# A minibinder for a DUF493 protein, one mutant at a time

The target is a DUF493 domain-containing protein from Candidatus Bipolaricaulota, and the sequence used here may be a single domain of it.

Target sequence: MASRFAPLDRLPRPRDAITAWVETDPEAVHFLDAVFSAGPGLANVRREYRDEGTRQWFKVFIAPQSVDEALRTLRSAARYVRIGEVQIEP

The site is a mostly helical surface, approached by an 88-residue minibinder.

Starting binder sequence: MSESERMRIFIINIIKRLSQNPREKQYSKSISSEEFIDKLDDALAEIEGELTFKTVENILKKPELKEFFKGMKDAYKKLLIVLRILLD

On the target, Phe31, Val35, Ala77 and Tyr80 form a hydrophobic patch that meets the binder's helix 6. Alongside it, the binder's helix 1 lies over the small target residues Ala34, Ser37, Ala38 and Gly39, with His30, Asp33 and Arg47 nearby.

All structures and effects here are computational, so each outcome reflects a prediction rather than an assay. Every mutant is made from the best design so far, the incumbent, and compared with it.

## The contact faces of helices 1 and 6

The first mutant combines F10W, R17Y, I85V and L86T. The binder's Phe10 rests on the target's Ala38 and Gly39, while its Arg17 forms a salt bridge with target Asp33. Binder Ile85 spans the hydrophobic patch, and its neighbor Leu86 touches target Val35. Our calculations indicate that these substitutions strongly disfavor complex formation. No reliable bound arrangement emerges. Losing the salt bridge and shrinking the hydrophobic side chains could both contribute, but their effects cannot be separated.

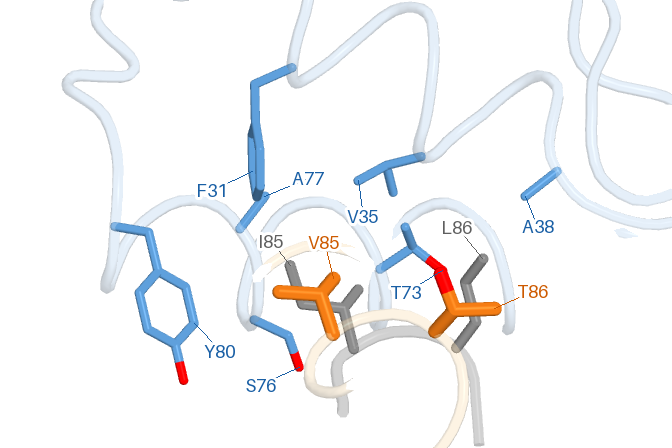
Binder substitutions I85V and L86T near target Phe31, Val35 and Tyr80, with old side chains gray, new ones orange and target residues blue. These views use one predicted model apiece and draw its polar contacts as dashes; the text goes by what most predictions agree on, which may be fewer bonds.

Next come N21A and I81H. The binder's Asn21 leans on target His30, and its Ile81 lies against target Phe31 and Tyr80. Given this pair, the mutant is expected to fall far short of the incumbent in binding. It cannot be placed on the target with confidence, and the old contacts do not reveal whether one substitution or the combination is responsible.

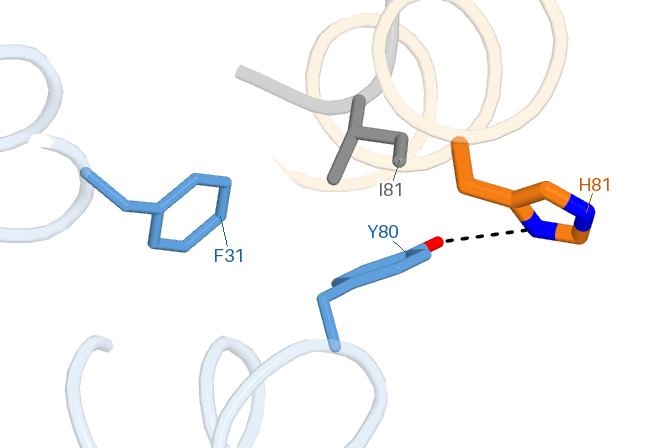
Binder substitution I81H beside target Phe31 and Tyr80.

Consider F10R, R17K, I37L and F68Y. The binder's Phe10 covers target Ala38 and Gly39 and its Arg17 pairs with target Asp33, whereas its Ile37 and Phe68 make no lasting contact. Together the substitutions tend to worsen predicted binding greatly, leaving no dependable complex. Changes away from an interface can disturb a binder's own fold, though nothing isolates that cause here.

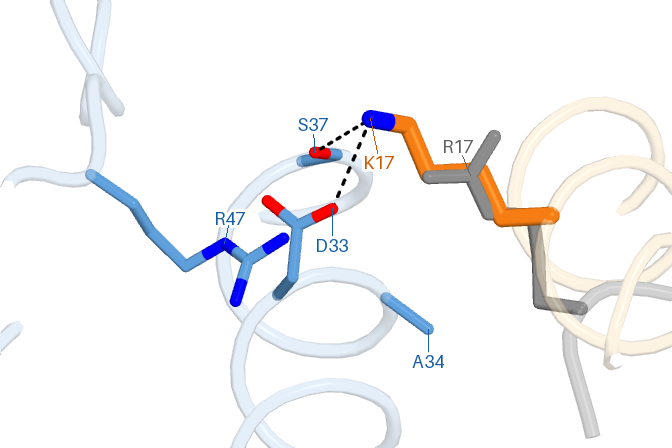
Binder substitution R17K with target Asp33, Ala34, Ser37 and Arg47.

Another mutant pairs R17K with R84L. Besides its salt bridge, binder Arg17 touches target Ala34 and Ser37, while binder Arg84 only grazes target Tyr80. Against the target, this form is predicted to perform far worse than the incumbent, with no settled binding position. Lysine preserves the charge at position 17, which casts some suspicion on the more drastic change at 84.

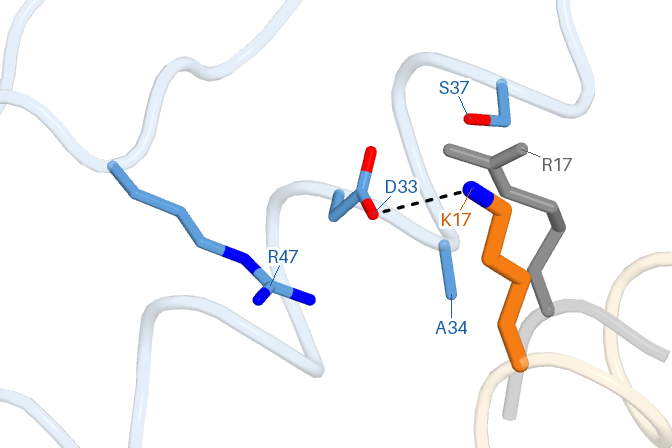
Binder substitution R17K, from the mutant also carrying R84L, near target Asp33, Ala34, Ser37 and Arg47.

N13K and K78N alter the margins: binder Asn13 has no regular partner, and binder Lys78 just brushes target Phe31. Once both are introduced, the modelled binder becomes neither appreciably tighter nor weaker. Its Lys13 hydrogen-bonds to the backbone of target Ser37 and touches target Ala38, while its Asn78 keeps the faint Phe31 contact. An exposed hydrogen bond may gain little because it replaces bonds to water.

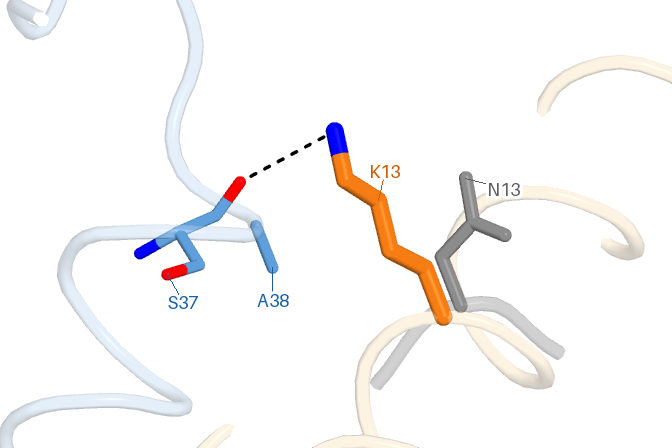
Binder substitution N13K beside target Ser37 and Ala38.

Now N13K is joined by R17K. Binder Asn13 is unengaged, while binder Arg17 bridges to target Asp33 but also sits near the positive target Arg47. Put simply, the pair makes this binder stick about as before in the prediction. Its Lys13 meets target Ala38, and its Lys17 keeps the salt bridge without the close approach to Arg47. Lysine thus seems an adequate replacement at 17, but the starting design remains the incumbent.

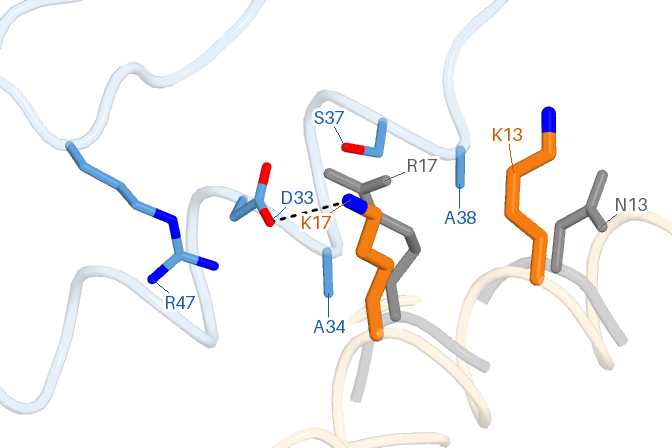
Binder substitutions R17K and N13K with target Asp33, Ala34, Ser37, Ala38 and Arg47.

## Around the target's Phe31 and Tyr80

R84V changes only the binder arginine that skims target Tyr80. Our calculations indicate that it heavily disfavors complex formation, and no trustworthy bound structure remains. So slight a contact does not explain so large a loss. Valine suits helices poorly, but helix-friendly leucine also appeared here in a much poorer mutant, so a need for polarity is the more consistent inference.

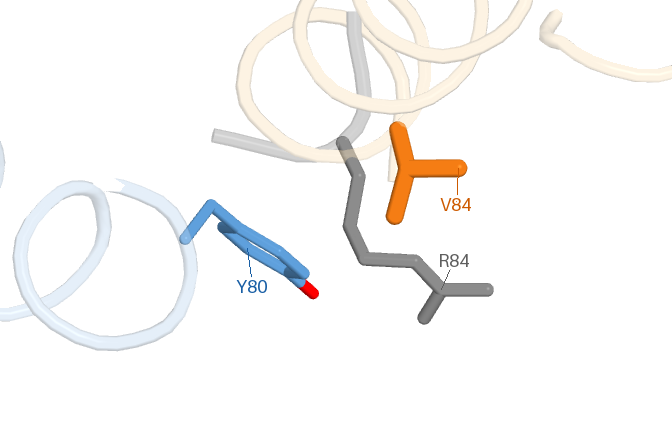
Binder substitution R84V next to target Tyr80.

The following mutant carries F10K, K78N, I81H and V82A. Binder Phe10 lies over target Ala38 and Gly39. The binder's Lys78, Ile81 and Val82 surround target Phe31, the first only loosely, with Ile81 also reaching target Tyr80 and Val82 reaching target Val35. Given these substitutions, the mutant is expected to surpass the incumbent in binding, and all four are carried forward.

The binder's Lys10, Asn78 and His81 retain their predecessors' partners, plausibly because lysine's hydrocarbon stem and histidine's ring still offer packing surfaces. Its Ala82 keeps target Phe31, although both Ala82 and Leu86 lose target Val35. Binder Arg17 gains a backbone hydrogen bond with target His30. The smaller residue at 82 might let the helices settle differently, but no substitution can claim the credit alone.

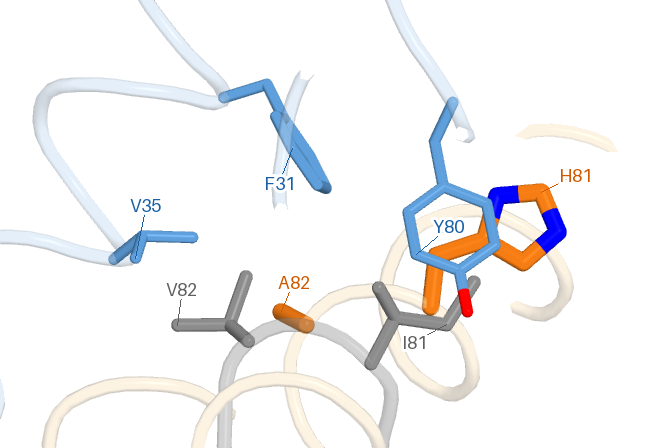
Binder substitutions I81H and V82A against target Phe31, Val35 and Tyr80.

## Helix 1 and the adjoining loop

Consider N13K and R17K again, on this new background. Binder Asn13 now grazes target Ser37, and binder Arg17 engages target His30, Asp33, Ala34 and Ser37. Here the pair tends to improve predicted binding, and both substitutions join the incumbent. The binder's Lys13 still only skims Ser37, while its Lys17 keeps the salt bridge and packs along target Asp33, Ala34 and Ser37, without the His30 bond. These contacts do not clearly explain the gain. Since the same pair was neutral earlier, its value evidently depends on the surrounding sequence.

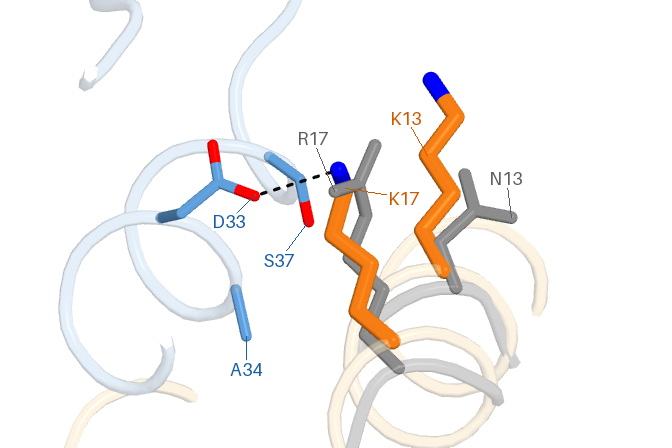
Binder substitutions R17K and N13K near target Asp33, Ala34 and Ser37.

N21A by itself trims the binder loop residue that touches target His30. Against the target, this form is predicted to perform on a par with the incumbent, and it is not kept. Binder Ala21 has no persistent partner, suggesting that the His30 contact is dispensable. This mutant contains both Ala21 and His81, a pairing that fared very badly in the starting design, so background again appears to matter.

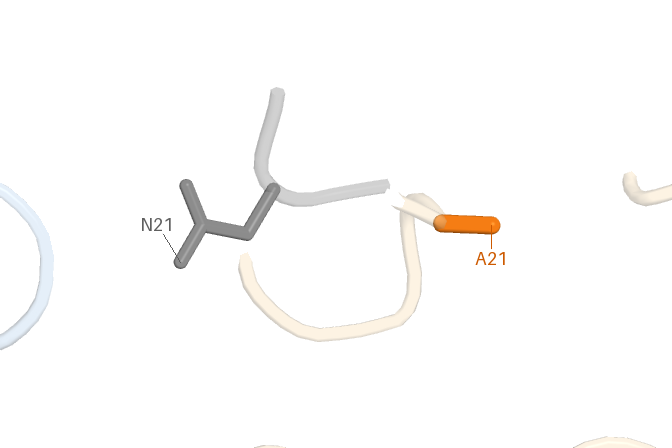
Binder substitution N21A, with the old binder laid onto the new pose and no target residue near enough to draw.

## Nonpolar contacts along both helices

L18A and L86T replace binder leucines that respectively rest on target Ala34 and lightly touch target Ala38. Once they are introduced, the design becomes a much weaker binder by prediction, with no well-defined position on the target. Both substitutions remove nonpolar bulk, which may support the interface or the binder's own core.

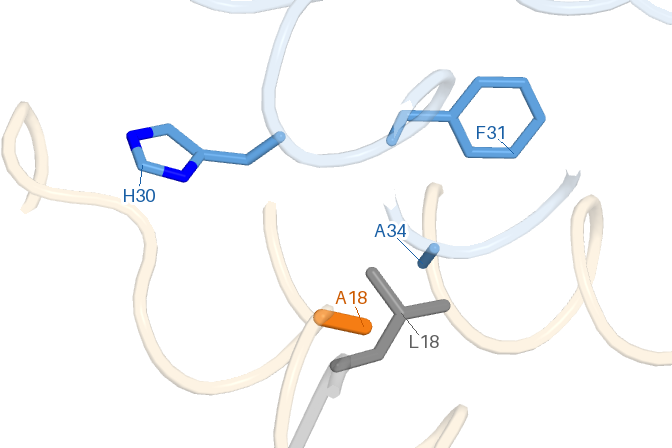
Binder substitution L18A near target His30, Phe31 and Ala34.

The next set is K17R, N78Y, I85R and L86Y. The binder's Lys17 pairs with target Asp33, its Asn78 touches target Phe31, and its Leu86 brushes target Ala38. Its Ile85 nestles among target Phe31, Val35, Ser76, Ala77 and Tyr80. Put simply, the set is expected to make this binder stick far less tightly. No convincing complex is found. A charge in the hydrophobic patch is a likely problem, although the bulky tyrosines could also interfere.

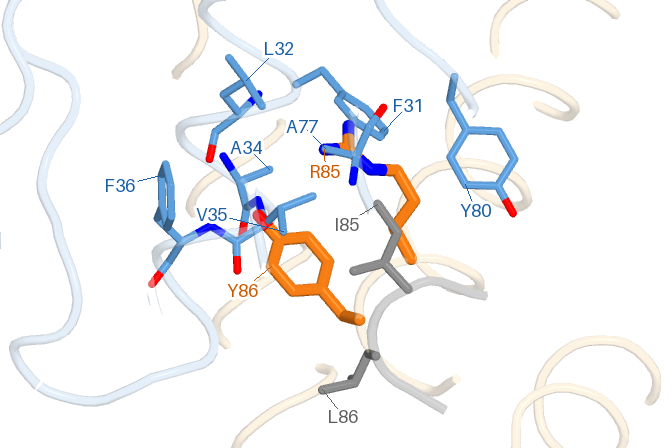
Binder substitutions I85R and L86Y, laid onto the earlier design's pose, near target Phe31, Val35, Ala77 and Tyr80.

I14E places a carboxylate where binder Ile14 contacts target Ala38. Our calculations indicate that it sharply disfavors complex formation, leaving the binder's placement uncertain. Glutamate would probably have to shed water against a nonpolar surface that offers no compensating charge.

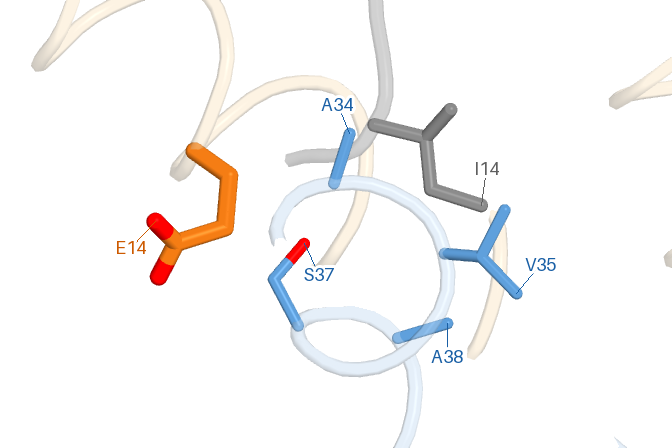
Binder substitution I14E, laid onto the earlier design's pose, with target Ala34, Val35, Ser37 and Ala38.

L18K, R23K, N78S and I85A arrive together. The binder's Leu18 and Asn78 touch target Ala34 and Phe31 respectively, its Arg23 just reaches target Glu27, and its Ile85 covers the hydrophobic patch. Given these substitutions, the mutant is expected to bind far less well than the incumbent. It has no credible docked arrangement. Lost nonpolar packing at 18 and 85 is a reasonable explanation, though neither change is tested alone.

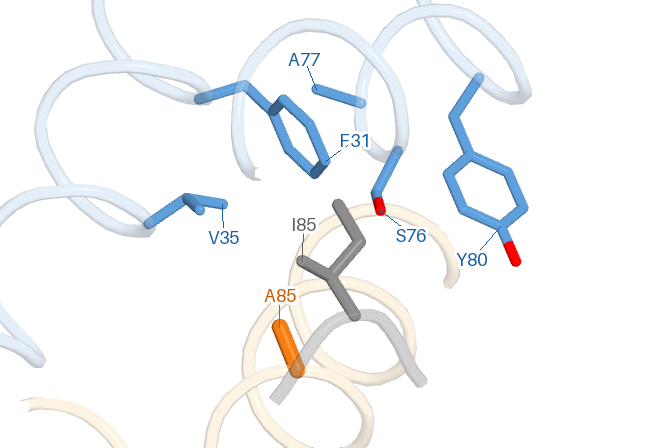
Binder substitution I85A, laid onto the earlier design's pose, facing target Phe31, Val35, Ser76, Ala77 and Tyr80.

## An outlying loop and the positions facing target Ala38 and Tyr80

Consider K62R, at a binder loop lysine with no stable target contact. It tends to leave predicted binding alone, so the incumbent stands. Binder Arg62 is likewise unengaged, and a charge-preserving swap away from the site presumably changes little.

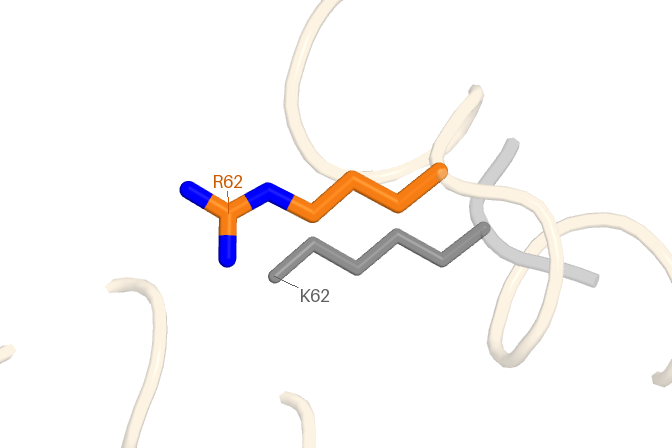
Binder substitution K62R, with no target residue close enough to show.

I14Y puts an aromatic ring in place of the binder isoleucine lying on target Ala38. Against the target, this form is computed to perform far worse than the incumbent, and no clear binding mode survives. Together with I14E, this suggests that the position needs a compact nonpolar shape, with tyrosine probably too large.

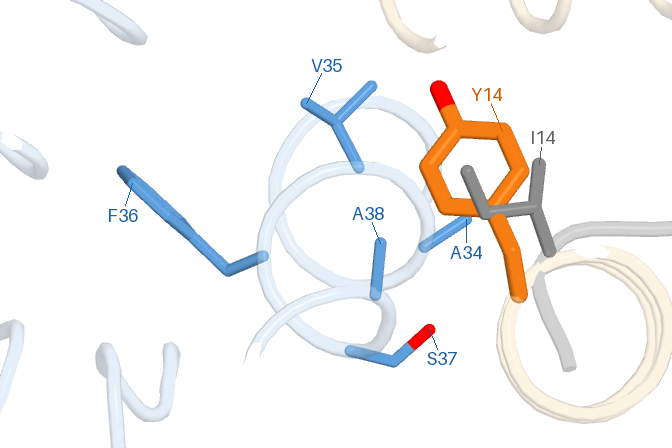
Binder substitution I14Y, laid onto the earlier design's pose, beside target Ala34 through Ala38.

R84E reverses the charge of binder Arg84, which makes only glancing contact with target Tyr80. Once it is introduced, the design becomes a tighter binder in the prediction and takes over as incumbent. Binder Glu84 hydrogen-bonds to Tyr80. Elsewhere, the binder's Lys10 gains a hydrogen bond to the backbone of target Ala38, its Lys13 packs against that alanine, and its Leu18 reaches target Phe31. A carboxylate is a good acceptor for a tyrosine hydroxyl, which valine and leucine cannot offer, and this bond may help seat the whole interface.

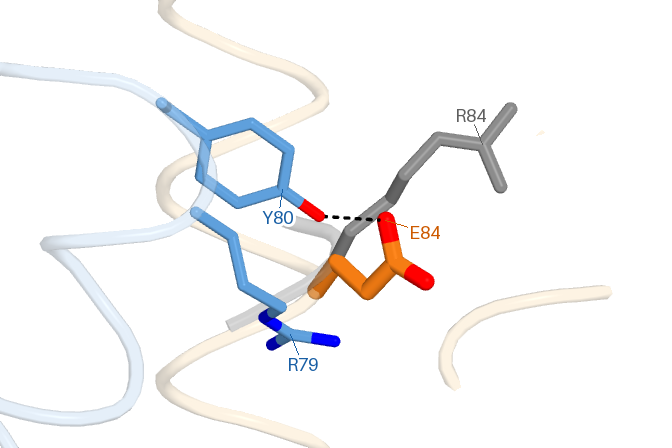
Binder substitution R84E with target Arg79 and Tyr80.

## The whole interface

The best design carries F10K, N13K, R17K, K78N, I81H, V82A and R84E. It is predicted to bind far better than the starting design, and its interface is modelled with confidence.

Final binder sequence: MSESERMRIKIIKIIKKLSQNPREKQYSKSISSEEFIDKLDDALAEIEGELTFKTVENILKKPELKEFFKGMKDAYKNLLHALEILLD

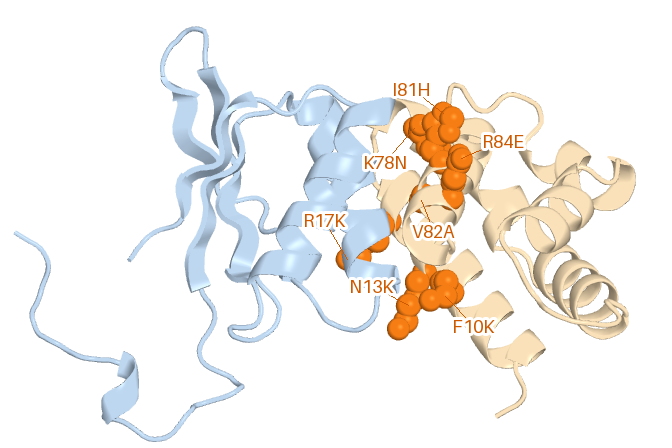
The final complex, with the target pale blue, the binder pale orange and side chains that differ from the start as orange spheres.

The predictions favor a nonpolar center: binder Ile14 against target Ala38, binder Leu18 against target Phe31 and Ala34, binder Ile85 in the hydrophobic patch, and binder Leu86 against target Val35 and Ala38. The evidence is most direct for Ile14, since the others change only in combinations.

Around that center, they favor polar side chains with suitable partners, notably binder Glu84 for target Tyr80 and a positive residue at binder position 17 for target Asp33. The binder's Lys10, Asn78, His81 and Ala82 are favored as a group, and its Lys13 and Lys17 help once that group is present. In the final model, binder Gln20 also hydrogen-bonds to target Arg47 and binder Arg23 forms a salt bridge with target Glu27, though neither is tested alone.

The predictions argue against glutamate or tyrosine at binder position 14 and against valine, and probably leucine, at 84. Less directly, they discourage shrinking the nonpolar side chains at 18, 85 and 86 or making them polar.